# Editing a nanobody against a bacterial cyclase

The target is a bacterial cyclase, or possibly one domain of it.

Target sequence: MDLMITAHIKSSYEEWKGLFDADAGPRGDLCDEARTMVGKVDERTAIIALFDVDMAALGQRLNDPEFQKMTEPYVDHHDVYTIEPMAPPG

Starting nanobody, numbered sequentially along the chain: DVQLVESGGGLVQAGGSLRVSCAASGRTSSINIMGWFRQAPGKEREFVAAISLLIGYTYYADSVKGRFTISRDSAKNTVYLQMNSLKPEDTAVYYCAAIAGLTVGRKDLRGLVDYWGQGTQVTVSS

The predicted pose of the binder on its target:
Amino acid sequence: MDLMITAHIKSSYEEWKGLFDADAGPRGDLCDEARTMVGKVDERTAIIALFDVDMAALGQRLNDPEFQKMTEPYVDHHDVYTIEPMAPPG
Amino acid sequence: DVQLVESGGGLVQAGGSLRVSCAASGRTSSINIMGWFRQAPGKEREFVAAISLLIGYTYYADSVKGRFTISRDSAKNTVYLQMNSLKPEDTAVYYCAAIAGLTVGRKDLRGLVDYWGQGTQVTVSS
Repeated sequence: MDLMITAHIKSSYEEWKGLFDADAGPRGDLCDEARTMVGKVDERTAIIALFDVDMAALGQRLNDPEFQKMTEPYVDHHDVYTIEPMAPPG
Repeated sequence: DVQLVESGGGLVQAGGSLRVSCAASGRTSSINIMGWFRQAPGKEREFVAAISLLIGYTYYADSVKGRFTISRDSAKNTVYLQMNSLKPEDTAVYYCAAIAGLTVGRKDLRGLVDYWGQGTQVTVSS
């Protein structure tokens, strides 16, 4: 499943981005990391695209106390949207 | 539209257990979070627990952590609240709630609720 995510950041963007980039290994176990995209909206907001996400694995990681402890200083919450590829122009 | 139907409420002695369930029907594919709020007489409706149906992320109010467990069925249109070690303070009408949006990490989901059930009474006697 493909996702668009808004991260609501409580650290600086740069601190959050450092954490996000460092998590690429474990994230690659649950999605196609080569396609992951990140955009900076402002110092407190990022948008993230994840592709081919294993939703059960994502849920397990988000419920993991170690992951929650690691991210808590950096992220207040995420809003998550499902997205689909557009059909090619005909 | 979405309809939410609660069941399983009743009278139970303090220290006892009770399980309430909520079944969603209608346009359920648009629902991403289901959960429970409760309202005691003369008090504001308060958040109890919720679960993201797609990813299984769970939310609990501090007052119920360790005592209540929320779960979902495999079809992802029914949620259950297992309430253990019940106290008289848990007496309330328990309302099922559904949220179309998907969010992770919020402490309070009240402002995000799109659909409410009619409620089921839970009474805990001393």

All structures and binding effects described here were computed, not measured.

## Design 1

The pair p.Ile55Gly/p.Thr58Pro in CDR2 was predicted to impair binding severely. Ile55 had rested on the target's Met55, and Thr58 had hydrogen-bonded to the backbone or side chain of the target's Asn63 through its own main chain. Glycine removes a hydrophobic side chain and proline restricts the backbone, so either could be responsible. No reliable pose emerged, and both edits were dropped.

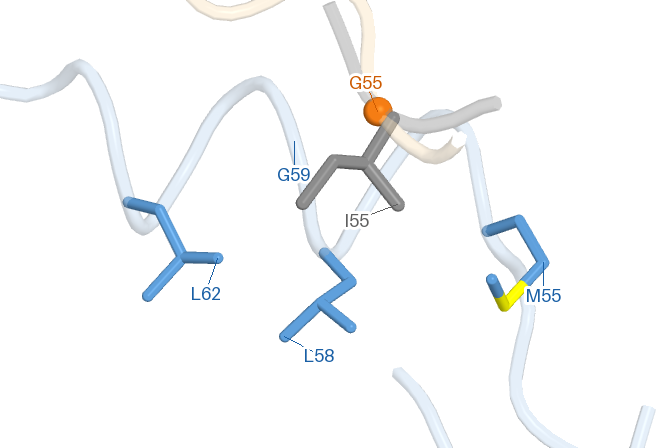
The p.Ile55Gly edit, overlaid on the earlier pose beside target Met55, Leu58, Gly59 and Leu62, with the old side chain gray, the new residue orange and the target blue. The close-ups each come from a single predicted structure, whose polar contacts are dashed; some don't hold up in repeat predictions, and the text doesn't count them.

## Design 2

With p.Thr58Arg, predicted binding was essentially unchanged. Arginine preserved the backbone hydrogen bond to target Asn63 and added nothing, as suits a contact that needs no particular side chain. Threonine stayed.

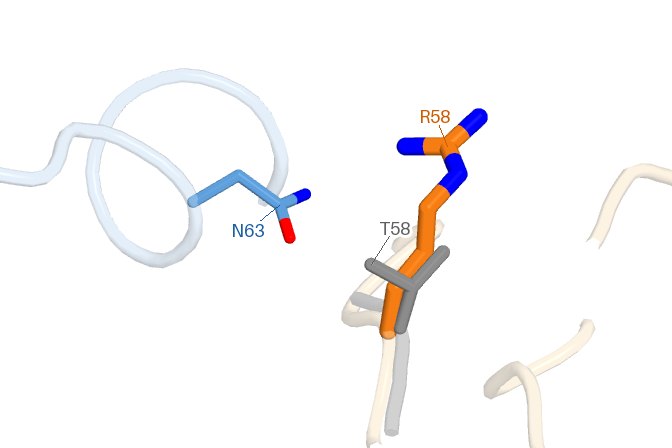
The p.Thr58Arg edit beside target Asn63.

## Design 3

In CDR3, p.Val104Ser ranked far lower and was discarded. Valine had packed against the target's helical Leu62 while pairing its backbone with His78 in a target strand. The variant could not be placed confidently, but a small polar side chain is probably a poor cover for this hydrophobic spot.

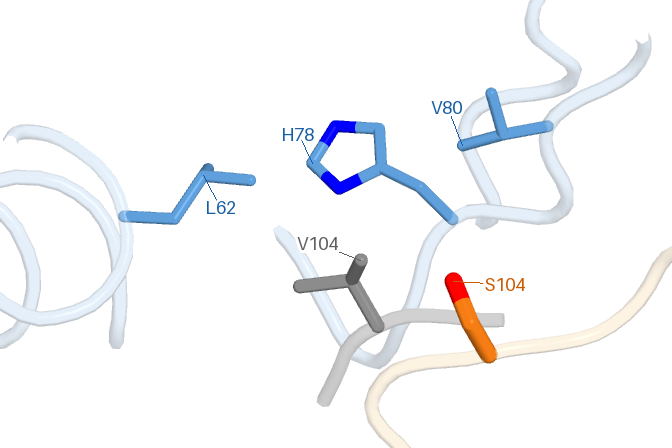
The p.Val104Ser edit, overlaid on the earlier pose with target Leu62, His78 and Val80.

## Design 4

The edit p.Leu102Tyr brought a large predicted loss and was not kept. This CDR3 leucine had both packed on target Val80 and hydrogen-bonded to it, backbone to backbone. The aromatic ring may have been too bulky, though there was no dependable pose to confirm this.

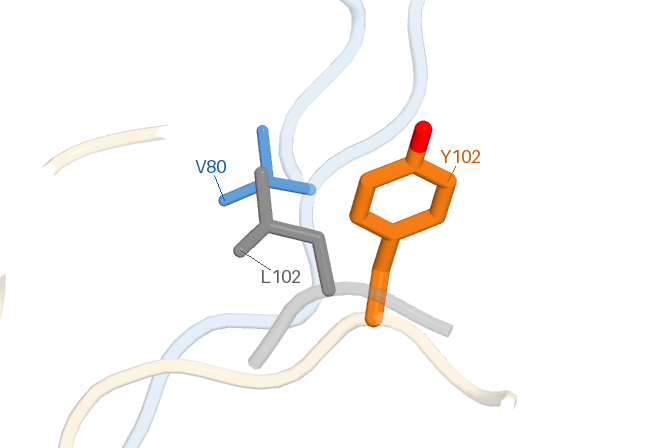
The p.Leu102Tyr edit near target Val80.

## Design 5

Predicted binding was weaker with p.Leu102Ile, and leucine stayed. Even this isomer left the pose uncertain. Isoleucine branches closer to the backbone, so together with the tyrosine result it suggested that the site at target Val80 selects for shape as well as hydrophobicity.

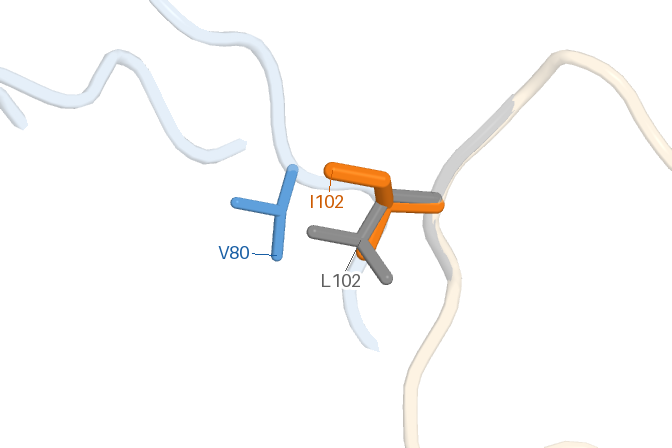
The p.Leu102Ile edit near target Val80.

## Design 6

Together, p.Thr58Leu/p.Val104Ile gave a large predicted gain and became the working design. The binder's Leu58 kept the backbone bond to target Asn63 and now also packed against it. Ile104 retained valine's contacts with target Leu62 and His78, while its extra carbon extended the packing to Val80. Both edits plausibly filled out the interface, but their contributions could not be separated.

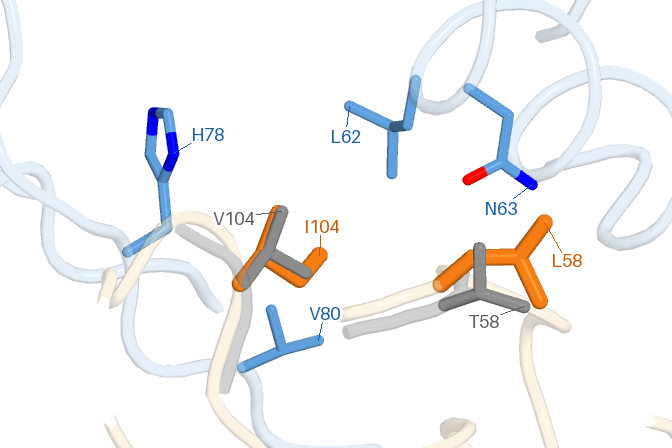
The p.Thr58Leu/p.Val104Ile edits with target Leu62, Asn63, His78 and Val80.

## Design 7

The CDR2 edit p.Tyr57Asp ranked far below the working design and was set aside. The tyrosine had lain against target Leu62, and no credible pose was found without it. A short, charged carboxylate would be a poor substitute for a ring covering a nonpolar surface.

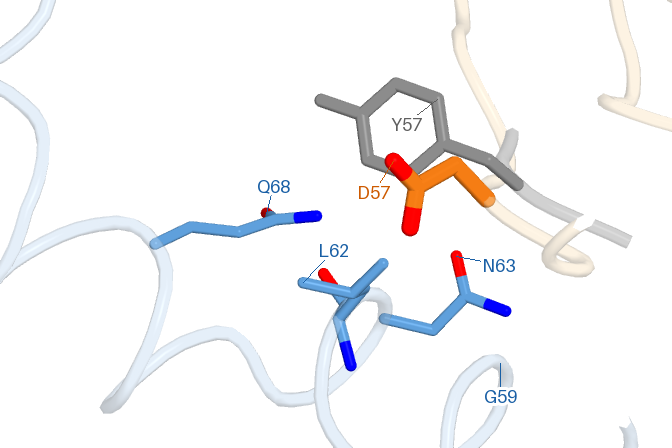
The p.Tyr57Asp edit near target Gly59, Leu62, Asn63 and Gln68.

## Design 8

The edit p.Gly111Pro was predicted to improve binding and was carried forward. Neither residue at this CDR3 position touched the target consistently. The one new feature, binder Lys107 approaching the like-charged target Lys10, does not explain a gain. Proline may have stiffened the loop in a useful conformation.

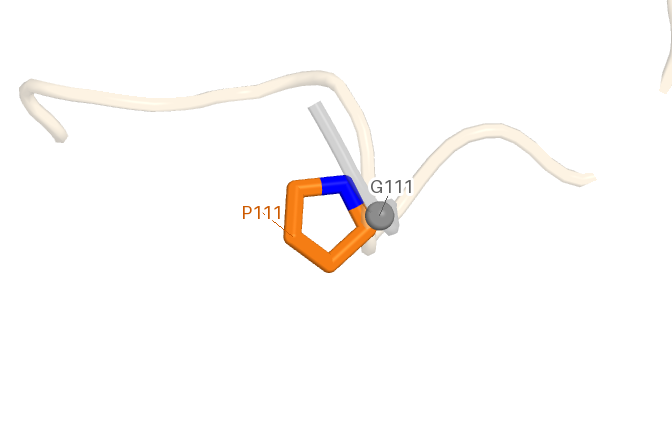
The p.Gly111Pro edit, with no target residue near enough to draw.

## Design 9

Predicted binding was stronger with p.Gly101Lys, which joined the working design. Glycine at this CDR3 position had made no lasting contact, whereas lysine lay against target Asp79 and formed a salt bridge with it. Binder Ile55 also picked up packing on the target's Leu58. The charge pairing was an appealing explanation, but this edit changed bulk and backbone flexibility too.

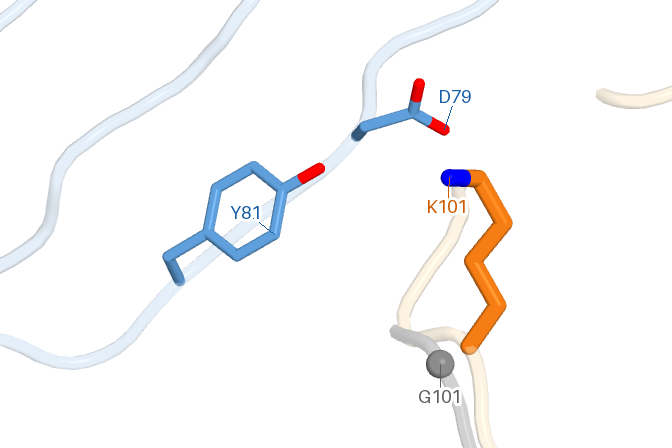
The p.Gly101Lys edit beside target Asp79 and Tyr81.

## Design 10

The edit p.Ile104Leu ranked about level, so isoleucine remained. Leucine held the backbone pairing with target His78 and traded packing on Leu62 for packing on His78 and Val80. Unlike position 102, this site seemed to accept either isomer.

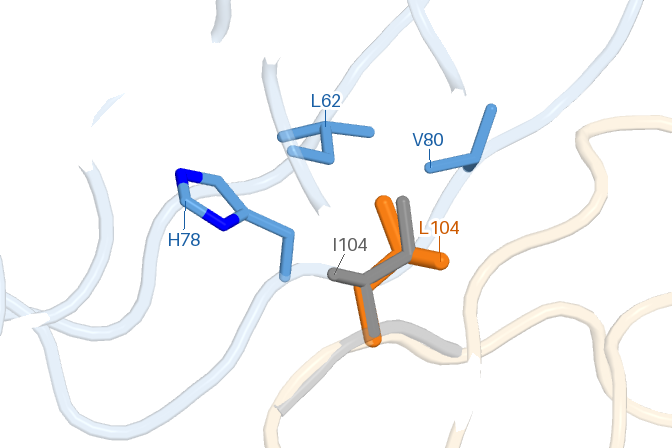
The p.Ile104Leu edit among target Leu62, His78 and Val80.

## Design 11

Reversing the charge with p.Lys101Glu made little difference to predicted binding, and lysine was retained. The salt bridge and packing on target Asp79 gave way to two negative charges close together. The bridge was therefore unlikely to account for lysine's advantage over glycine. Simply having a side chain here, and a less flexible backbone, may have mattered more.

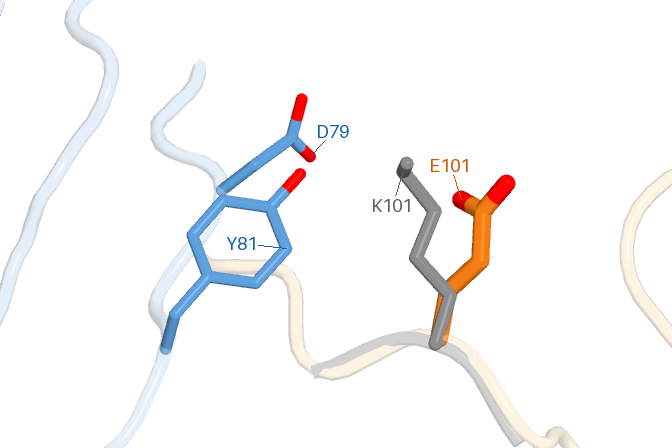
The p.Lys101Glu edit beside target Asp79 and Tyr81.

## Design 12

The CDR3 edit p.Gly105Met was predicted to impair binding and was dropped. Glycine had only grazed target Asp76 and His77, while methionine packed against Val75. The added contact does not explain the loss; perhaps the loop needs glycine's small size or conformational freedom here.

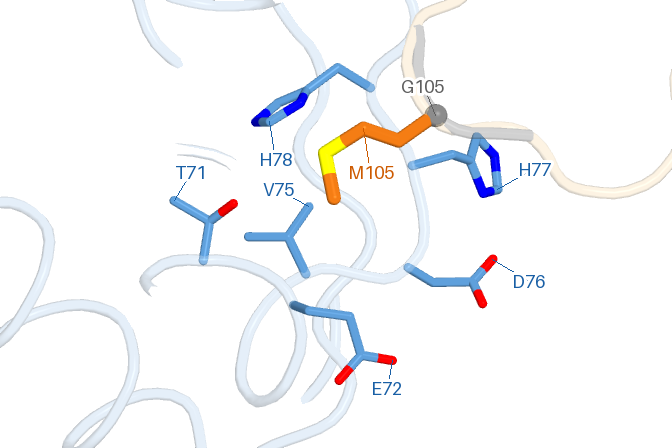
The p.Gly105Met edit near target Thr71, Glu72, Val75, Asp76, His77 and His78.

## Design 13

With p.Thr103Gln the nanobody ranked lower, so threonine stayed. It had hydrogen-bonded to target Asp79 and to the backbone of His78, whereas glutamine merely brushed these residues and His77. Binder Arg106 also lost a salt bridge to Asp79 that was present in the working design. The longer side chain probably could not place its polar group as close to the strand as threonine's hydroxyl.

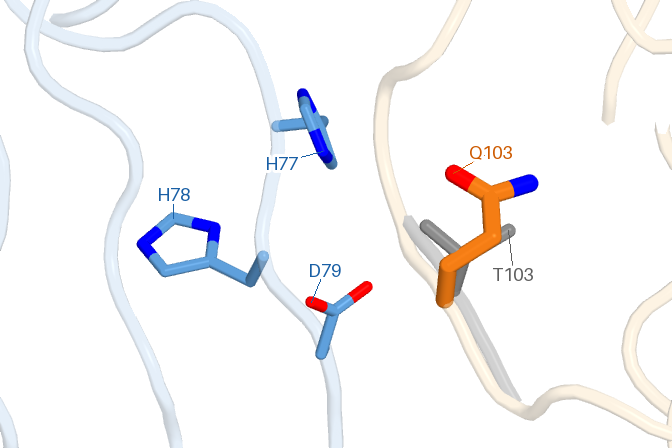
The p.Thr103Gln edit with target His77, His78 and Asp79.

## Design 14

Combining p.Ile104Pro/p.Arg106Tyr produced a large predicted loss, and neither edit was kept. Ile104 had contacted target Leu62 and paired with the His78 backbone. Arg106 had packed on and hydrogen-bonded to His77, besides bridging to Asp79. Proline has no amide hydrogen for strand pairing and tyrosine has no positive charge, so either might explain the lack of a reliable pose.

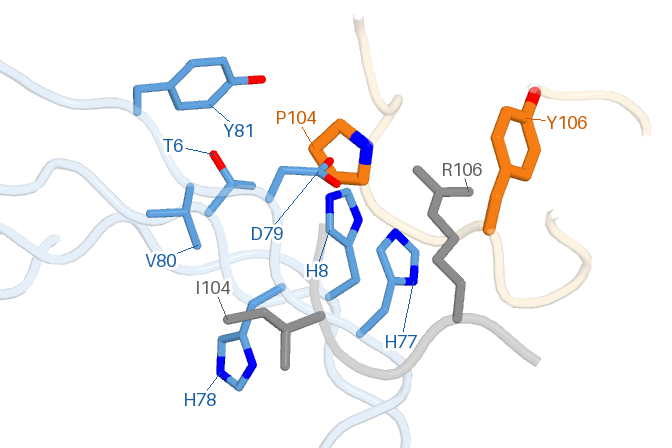
The p.Ile104Pro/p.Arg106Tyr edits, overlaid on the earlier pose with target Thr6, His8 and His77 through Tyr81.

## Design 15

In CDR2, p.Leu54Ile was roughly neutral for predicted binding and was not adopted. Leucine had packed on target Met1 and Met55, and isoleucine kept only Met55. The contact with Met1 apparently contributed little.

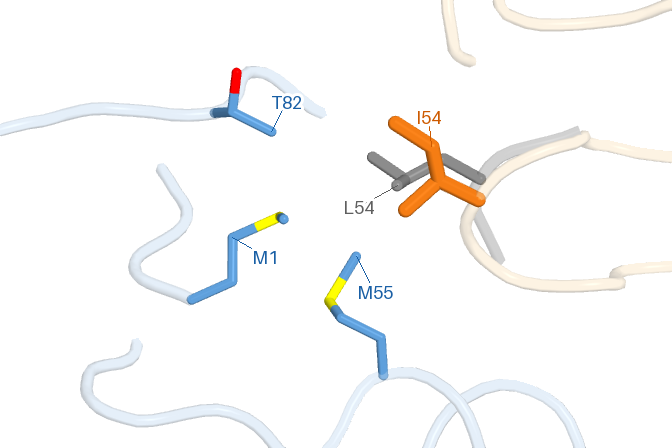
The p.Leu54Ile edit near target Met1, Met55 and Thr82.

## Design 16

Predicted binding was much weaker with p.Ile55Ser, and isoleucine remained. It had packed on the target's Met55 and Leu58, whereas serine only skimmed target Met55, Gly59 and Leu62. Binder Arg106 lost its salt bridge to target Asp79 as well. This helical patch appeared to need a substantial hydrophobic side chain, consistent with the loss when glycine and proline were introduced together in design 1.

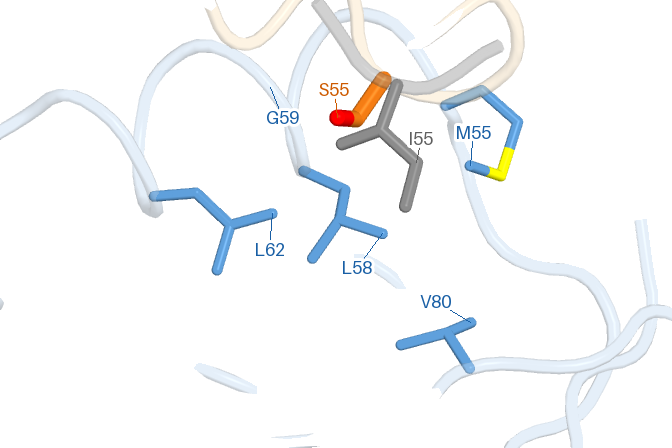
The p.Ile55Ser edit with target Met55, Leu58, Gly59, Leu62 and Val80.

## The final design and what the target wants

The best nanobody was design 9, carrying p.Thr58Leu/p.Gly101Lys/p.Val104Ile/p.Gly111Pro. It ranked far above the start, with a confidently predicted interface.

Final sequence: DVQLVESGGGLVQAGGSLRVSCAASGRTSSINIMGWFRQAPGKEREFVAAISLLIGYLYYADSVKGRFTISRDSAKNTVYLQMNSLKPEDTAVYYCAAIAKLTIGRKDLRPLVDYWGQGTQVTVSS

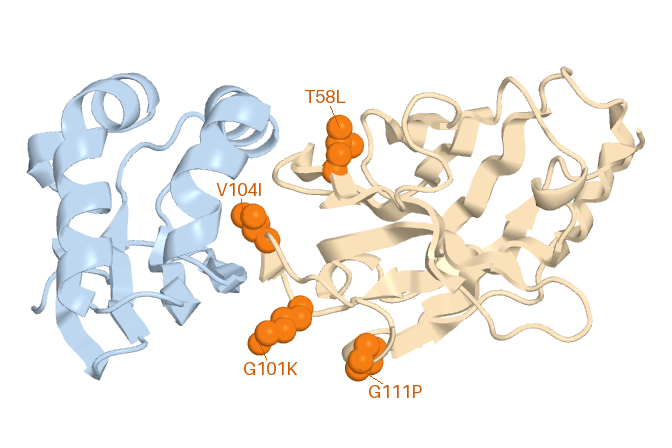
The final complex, with the target pale blue, the nanobody pale orange and the side chains changed from the start as orange spheres.

On the target's helical surface, the predictions favored hydrophobic cover from CDR2: leucine or isoleucine at 54 and isoleucine at 55 against Met55, and tyrosine at 57 against Leu62. The binder's Gly56 and Leu58 made backbone hydrogen bonds with target Asn63. Threonine and arginine were equivalent at 58, and leucine's gain was seen only alongside Ile104.

Along the target strand from His77 to Val80, they favored CDR3 backbone pairing through positions 102 and 104, with leucine at 102 and isoleucine or leucine at 104. Threonine suited the polar contacts at 103, and Arg106 engaged target His77 and Asp79, although it was never edited alone. Glycine was preferred at 105, lysine or glutamate at 101, and proline at 111, away from the interface.

The predictions argued against small polar or charged residues at binder positions 55, 57 and 104, a differently shaped side chain at 102, and longer ones at 103 and 105. Proline at 58 or 104 was also suspect, though each was tried only with another edit.